Fitting a nanobody to the acidic loops of a DUF736 protein

An acidic, loop-rich surface is awkward to bind, because its carboxylates are comfortable in water and a partner must compensate for any water it displaces. The site on this target, a DUF736 domain-containing protein, posed that problem, with aspartates and glutamates lying beside strands that carried an arginine and a small hydrophobic patch. All structures and effects of sequence changes described here were inferred by computation, and none was measured.

The target sequence was: MAQIGTFTVKNGTYTGTIRTMTINVKAQLVPNKDKGSDGAPHFRLYAGGAELGAAWRQDSKDGETPYLAVRLDDPSFAAPVRAAFFENENEGTGVLVWNRPKAG

The starting nanobody was: EVQLLESGGGLVQPGGSLRLSCAASGFTFSDSYNSWVRQAPGKGPEWVSGISAVKGKTYYADSVQGRFTISRDNSKNTLYLQMNSLRAEDTAVYYCARGRAVYSQRTGRARVSVSRGQGTLVTVSS

Co-folded model of the target and the binder:
């Protein structure tokens, strides 16, 4: 896994930075309080007021390890970037990690 | 601060019923795997039942399948365990537990972090 972002939490909102070879933005992961439809994201991800992506809570296949699946998309991307967000062991901070899902 | 507070324990006769409650604060139950674990006197902890974070899929130990029902009320941020057809072997302290994924910078992998409350005593005796 590659760590591509670091965040701190305040009042349920994560604020931080996403950094890759081509991305370097301040970003916020904001709770989506209106989850009225199936498939609606649990968080929306903003960069400078623009929505860069969203996040969904997912259960692991055994049901015991929920995680936050993050999708980033921008017209400059060849394909959406899929990542996972985890809190660090110290509460109050978190990381965005990327793993290439199809090929190494 | 994350807190879990169990209630509803007590003395009940075999064949009776109890409903345990677990009030949560500092987090929303739908963000985590939630479970009941029990510990009988002189024994190690035993997982009883769990409910998944997103789909709300329920899981039961063989020893309680068909007698116990786990449920969750998100509007009250409360987890429940309905216990029917109680037996003496169900006597234990029952704990509400929360499981969530955390990232370890040391290993570069996610792991499960578990929190539990102080427990509520259930005694099944004639």
């Amino acid at each position: 896994m590659a760590q591509i972002g670091t965040f701190t939490v305040k009042n349920g909102t994560y604020t931080g930075t996403i950094r890759t070879m081509t991305i370097n933005v301040k970003a916020q992961l904001v709770p989506n309080k209106d989850k009225g439809s199936d498939g609606a994201p649990h968080f929306r991800l903003y960069a400078g007021g623009a929505e860069l992506g969203a996040a969904w809570r997912q259960d692991s296949k055994d049901g015991e390890t929920p995680y936050l699946a993050v999708r980033l998309d921008d017209p400059s991307f060849a394909a959406p970037v899929r990542a996972a967000f985890f809190e660090n062991e110290n509460e109050g901070t978190g990381v965005l990690v990327w793993n290439r899902p199809k090929a190494g | 601060e994350v807190q879990l507070l169990e209630s509803g324990g007590g003395l009940v006769q075999p064949g009776g019923s109890l409903r345990l409650s677990c009030a949560a604060s500092g987090f929303t139950f739908s963000d985590s795997y939630n479970s009941w674990v029990r510990q009988a006197p002189g024994k190690g902890p035993e997982w009883v039942s769990g409910i998944s974070a997103v789909k709300g899929k329920t899981y039961y130990a063989d020893s309680v399948q068909g007698r116990f029902t786990i449920s969750r009320d998100n509007s009250k941020n409360t987890l429940y365990l309905q216990m029917n057809s109680l037996r003496a072997e169900d006597t234990a302290v029952y704990y509400c537990a929360r499981g969530r994924a955390v990232y370890s910078q040391r290993t570069g992998r996610a792991r499960v972090s578990v929190s539990r409350g102080q427990g509520t005593l259930v005694t099944v005796s004639s």

Numbering runs sequentially along each chain and follows no antibody scheme. In the starting model, the binder's first binding loop, CDR1, paired Asp31 with the target's Arg57, while CDR2 hydrogen-bonded to the target's Asp59. CDR3 offered arginines to the target's Glu87 and Glu89 and covered its hydrophobic Phe86, Val95 and Val97.

The first step put serine in place of the binder's Val54, in CDR2. With this swap included, the binder was predicted to fall far short of the starting design. Valine had rested against the target's Arg57, Gln58 and Asp59, with a backbone hydrogen bond to Asp59. The variant could not be placed reliably, so lost nonpolar packing was only a plausible explanation.

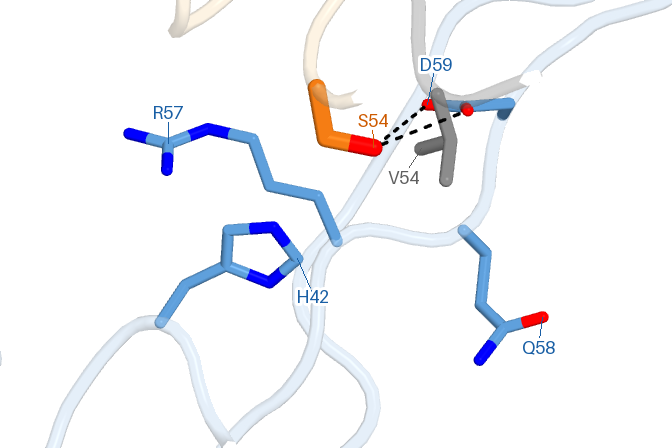
Serine (orange) in place of the binder's Val54 (gray), with the target's His42, Arg57, Gln58 and Asp59 in blue. Throughout, dashed lines are the polar contacts of just the one model drawn; the text follows the consensus of the predictions, so the two can differ.

Next came threonine in place of Val112, in CDR3. Computationally, this binder bound comparably to the start, which was retained. Valine had leaned on the target's Thr65, whereas the similarly shaped but more polar threonine only grazed it. The salt bridge from the binder's Asp31 to the target's Arg57 also disappeared, at no evident cost.

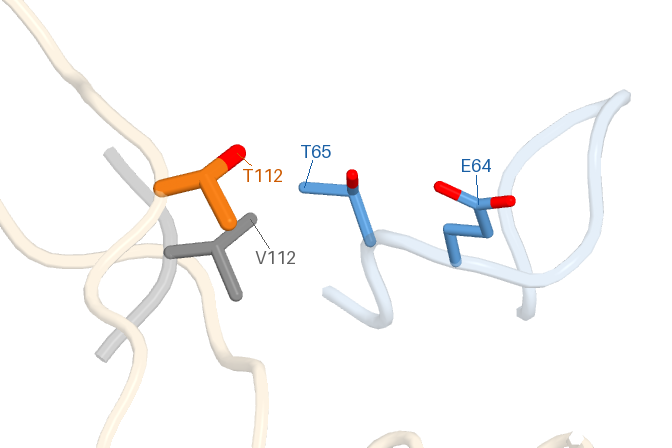
Threonine in place of Val112, beside the target's Glu64 and Thr65.

For glycine in place of Ser52, in CDR2, the prediction was weaker binding than the start. Serine had hydrogen-bonded to the target's Asp59 and sat against its Gly63. No dependable complex emerged, but glycine has no hydroxyl to offer a carboxylate, which may explain the loss.

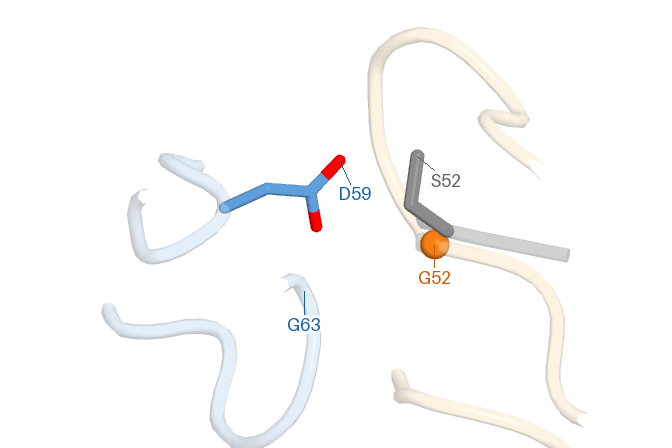
Glycine in place of Ser52, near the target's Asp59 and Gly63.

The modelled outcome of threonine in place of Ser104, in CDR3, was a large loss of binding relative to the start. Serine had made no consistent contact with the target, and the variant's placement was uncertain, so the contacts did not explain this result.

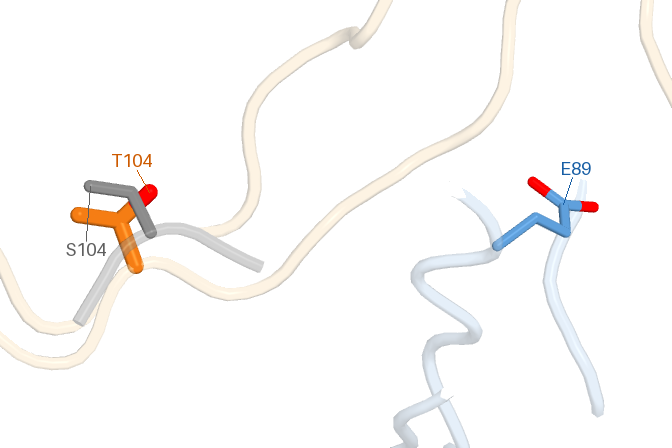
Threonine in place of Ser104, with the target's Glu89.

Proline in place of Ala110, also in CDR3, gave a gain in predicted affinity and became the best design so far. Alanine had touched the target's Phe86. Proline kept that contact and reached the target's Met1, although the binder's Gln105 lost its hydrogen bond to the target's Gln3. The compact ring probably suited these hydrophobic neighbors, and it may also have stiffened the loop.

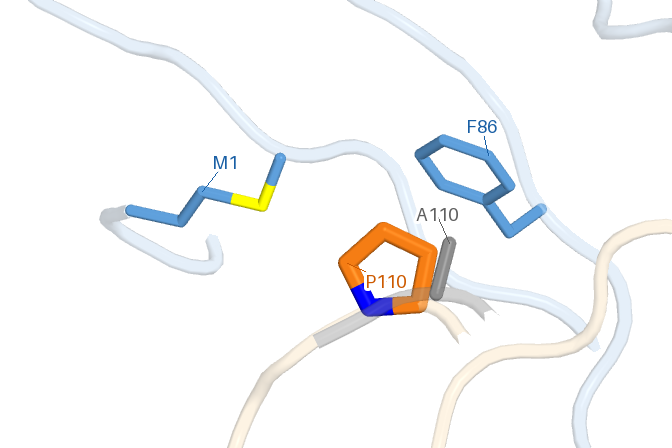
Proline in place of Ala110, with the target's Met1 and Phe86.

With tryptophan in place of the new Pro110, the binder was expected to underperform the best design so far by a wide margin. Proline's fit against the target's Met1 and Phe86 gave way to no credible bound arrangement. An aromatic ring can suit such partners, but this one probably needed too much room.

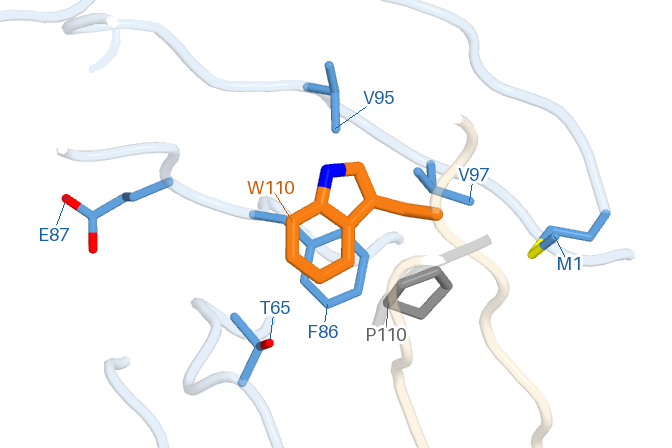
Tryptophan in place of Pro110, among the target's Met1, Thr65, Phe86, Glu87, Val95 and Val97.

Computationally, the binder carrying arginine in place of Ala101, in CDR3, bound unfavorably compared with the Pro110 design. Alanine had lain against the target's Phe86, and the variant had no trustworthy pose. A positive charge might seem attractive on an acidic target, but this particular spot apparently accommodated a long, charged side chain poorly.

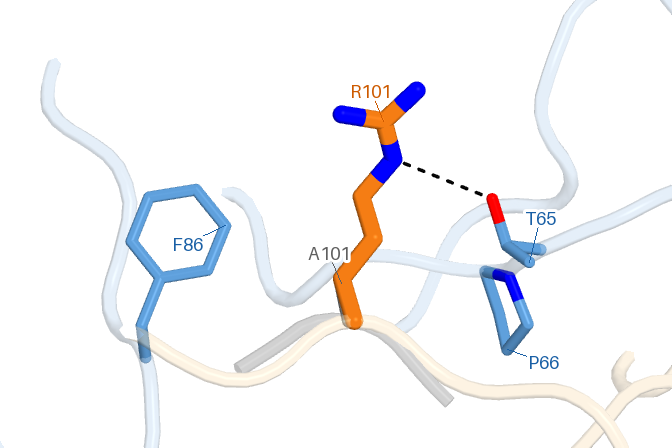
Arginine in place of Ala101, near the target's Thr65, Pro66 and Phe86.

Threonine in place of the binder's Val112 was then tried with Pro110 present, and the prediction was essentially unchanged binding. This time a hydrogen bond to the target's Thr65 replaced valine's packing, and the binder's Gln105 regained its bond to the target's Gln3. New hydrogen bonds often only repay those given up with water, which may have happened here. Valine stayed.

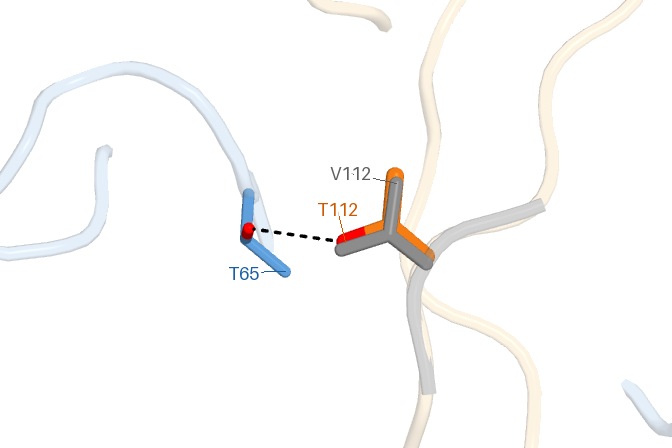
Threonine in place of Val112, beside the target's Thr65.

The computed outcome of leucine in place of the binder's Pro110 was a steep loss of binding against the best design so far. No reliable complex showed what became of the contacts with the target's Met1 and Phe86. Together with tryptophan, leucine suggested that a hydrophobic side chain here also had to be compact.

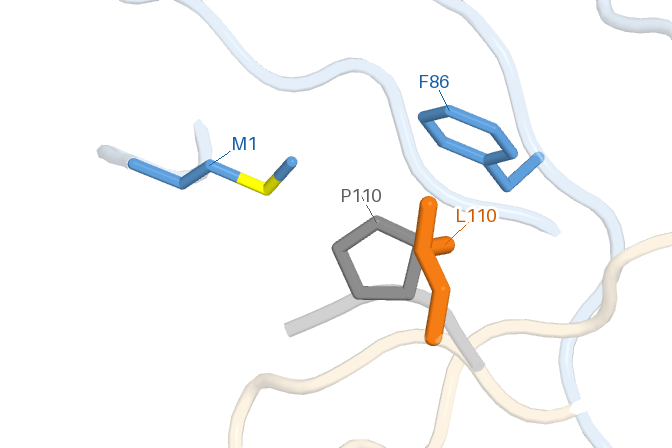
Leucine in place of Pro110, with the target's Met1 and Phe86.

Proline in place of Val102, in CDR3, brought a large drop in predicted affinity from the best design so far. Valine had rested on the target's Glu89, and the variant found no convincing position. The binder's neighboring Tyr103 had bonded backbone to backbone with the target's Glu87, and proline's restricted geometry may have disturbed that pairing.

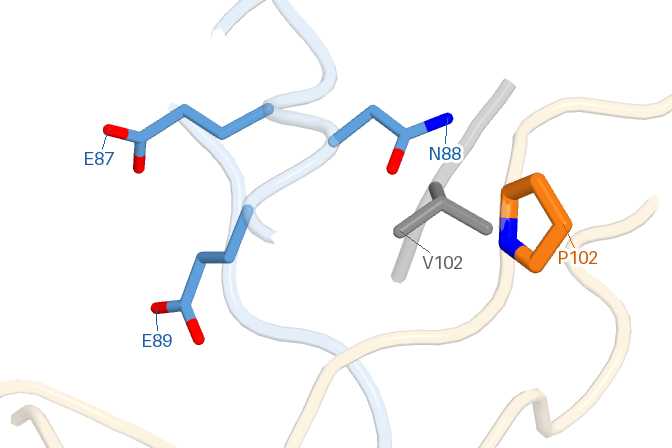
Proline in place of Val102, alongside the target's Glu87, Asn88 and Glu89.

With histidine in place of Arg111, in CDR3, the binder was predicted to track the best design so far closely. Arginine had formed a salt bridge with the target's Glu89. Histidine hydrogen-bonded to that glutamate and stayed packed against it, while the binder's Gln105 again bonded to the target's Gln3. A full positive charge therefore seemed dispensable, though the swap was not kept.

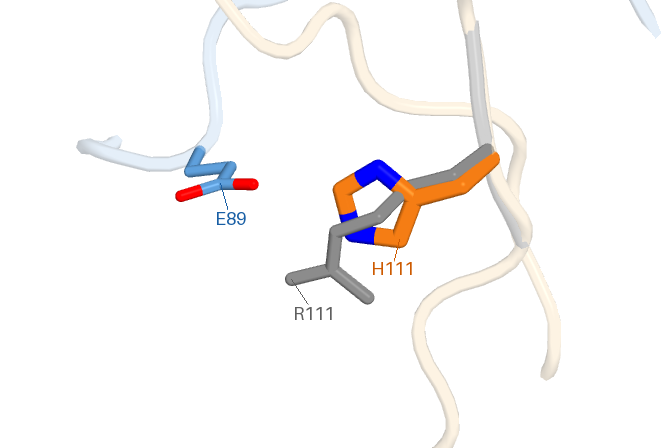
Histidine in place of Arg111, with the target's Glu89.

Glycine in place of the binder's Ser52 returned, now in the Pro110 design, and computationally it bound less well than that parent. Serine's hydrogen bond to the target's Asp59 and its packing on Gly63 dwindled to glancing contacts, supporting a role for the hydroxyl. A restored bond between the binder's Gln105 and the target's Gln3 did not make up the difference.

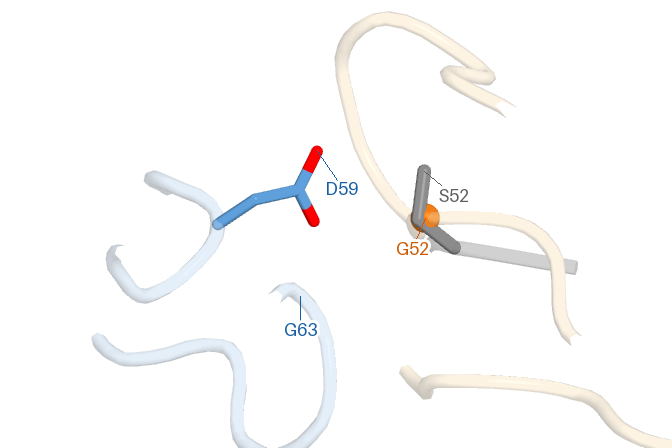
Glycine in place of Ser52, beside the target's Asp59 and Gly63.

For glutamate in place of Asp31, in CDR1, the prediction was stronger binding, and the swap joined Pro110 in the best design so far. In the parent, aspartate had touched the target's Arg57 without a salt bridge. Glutamate formed one, probably helped by its extra methylene. Elsewhere, the binder's Arg100 gained hydrogen bonds to the target's backbone at Asn88 and Glu89, and Ala101 met the target's Thr65, while Gln105 lost its bond to Asn88. The benefit may thus have extended beyond the charge pair.

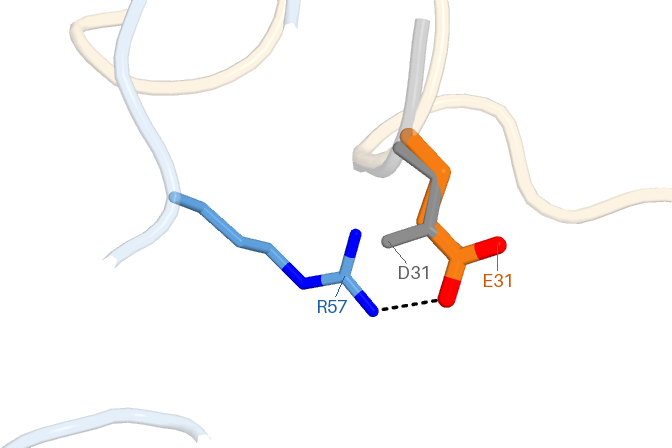
Glutamate in place of Asp31, with the target's Arg57.

The modelled outcome of glutamine in place of the binder's Ser52 was a loss of binding relative to this updated design. Glutamine lay against the target's Asp59 and Gly63 but lacked serine's hydrogen bond. The new contacts of the binder's Arg100 and Ala101 vanished too, although its Gln105 and Val112 recovered earlier ones. The longer side chain probably carried its hydrogen-bond donor out of position.

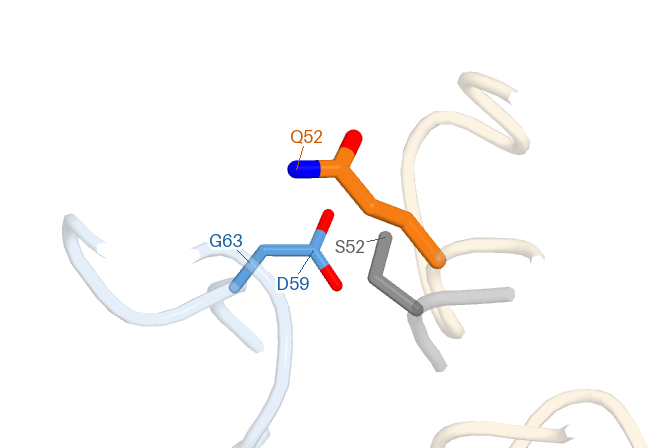
Glutamine in place of Ser52, near the target's Asp59 and Gly63.

Asparagine in place of Ala53, in CDR2, left predicted affinity far below that of the best design so far. Alanine had nestled against the target's Pro66 while its backbone bonded to the target's Asp59. The variant gave no dependable pose, but a larger, polar group could well have crowded that close approach.

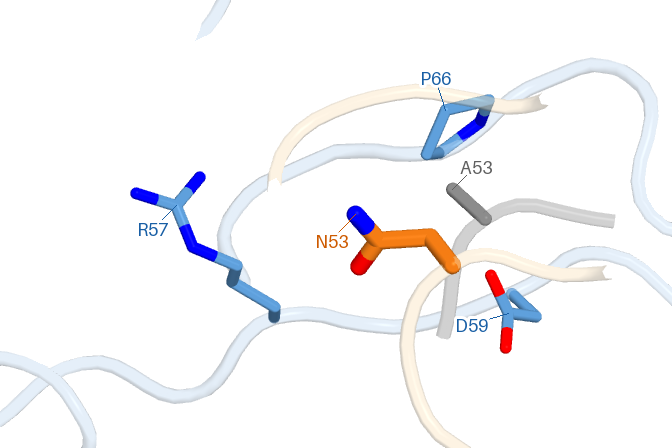
Asparagine in place of Ala53, with the target's Arg57, Asp59 and Pro66.

With aspartate in place of its Arg111, the binder was expected to trail far behind the best design so far. Arginine had paired with the target's Glu89, and the variant could not be positioned with confidence. Since histidine had been tolerated, repulsion between carboxylates or the lack of a hydrogen-bond donor seemed likelier causes than the missing positive charge alone.

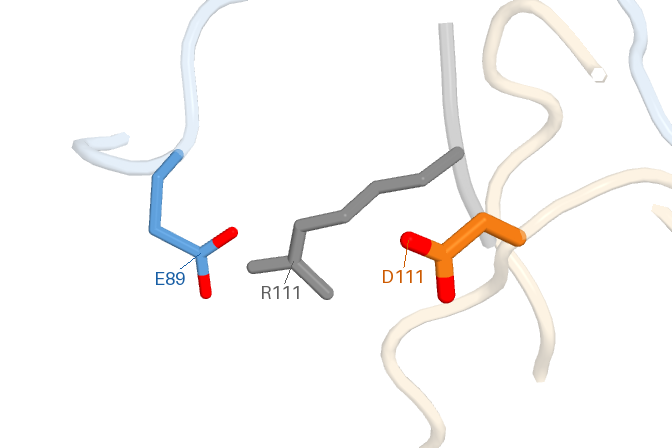
Aspartate in place of Arg111, laid onto the earlier design's pose, with the target's Glu89.

Computationally, the binder carrying methionine in place of Asn34, in CDR1, bound favorably compared with the best design so far, and the swap was carried forward. Neither residue made steady contact with the target. However, the binder's Ser52 now packed against the target's Asp59, and the binder's Tyr59 bonded to the backbone of the target's Lys61 and touched Asp62. This position usually points into an antibody domain's core, so methionine may have helped by supporting the loops from beneath.

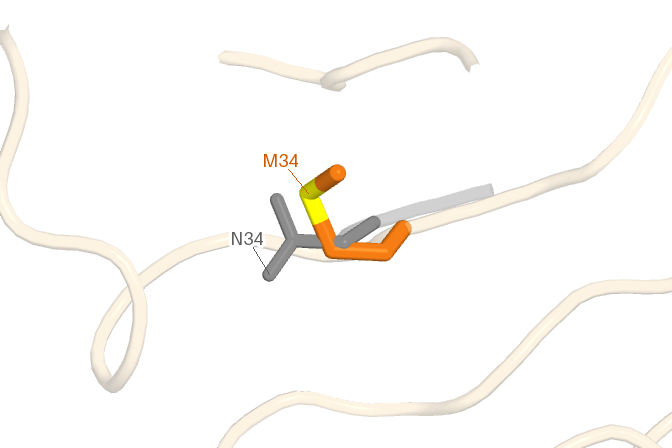
Methionine in place of Asn34, with no target residue close enough to be drawn.

For glycine in place of the binder's Ala101, the prediction was much weaker binding than the best design so far. Alanine had by now settled against the target's Thr65 and Pro66, whereas glycine only brushed these residues, Phe86 and Glu87. The binder's Tyr59 lost its new contacts, and its Val102 left the target's Glu89. Read alongside the arginine variant, this suggested a small space that a methyl group filled well.

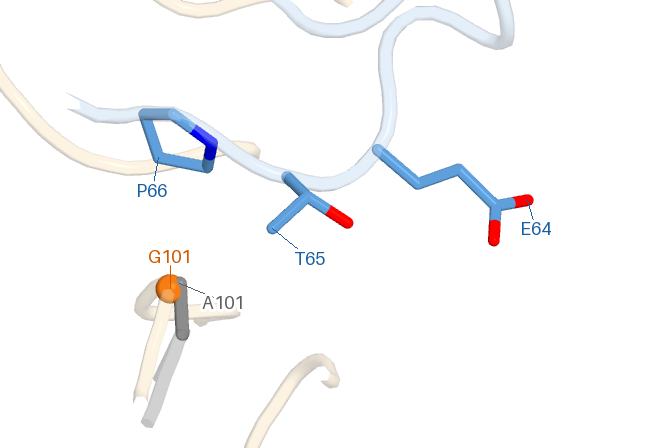
Glycine in place of Ala101, near the target's Glu64, Thr65 and Pro66.

The best design overall combined Glu31, Met34 and Pro110. It was predicted to bind far better than the start, with moderate confidence in the modelled interface.

Its sequence was: EVQLLESGGGLVQPGGSLRLSCAASGFTFSESYMSWVRQAPGKGPEWVSGISAVKGKTYYADSVQGRFTISRDNSKNTLYLQMNSLRAEDTAVYYCARGRAVYSQRTGRPRVSVSRGQGTLVTVSS

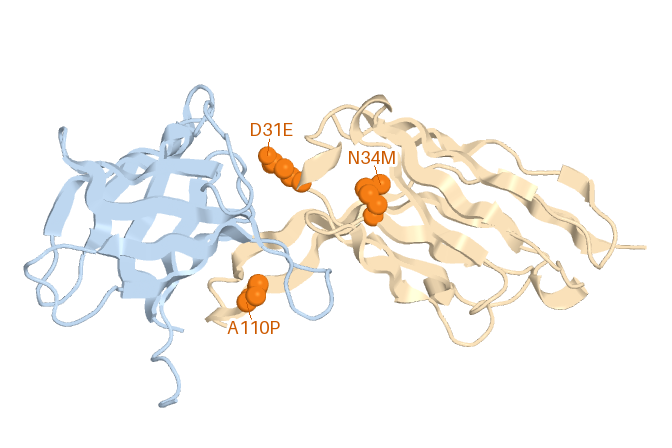
The whole final complex, with the target pale blue, the binder pale orange and the side chains that differ from the start as orange spheres.

The predictions favored a binder that held the target's Asp59 loop closely through CDR2, using a short hydroxyl at position 52, a small side chain at 53 and a nonpolar valine at 54. In CDR1 they preferred glutamate at 31 to reach the target's Arg57, and methionine at 34, probably for internal support. In CDR3 they favored alanine at 101 against the target's Thr65 and Pro66, proline at 110 against its Met1 and Phe86, and arginine or histidine at 111 facing its Glu89, while 112 accepted valine or threonine. The binder's Arg100 and Tyr103 also carried the interface around the target's Glu87, though neither was varied.

The changes predicted to hurt were bulk at binder position 110, an acid at 111, proline at 102, threonine at 104, and shrinking or enlarging the side chains at 52 and 101. Overall, the models favored compact, closely fitted residues, with charges placed where they could reach a specific partner.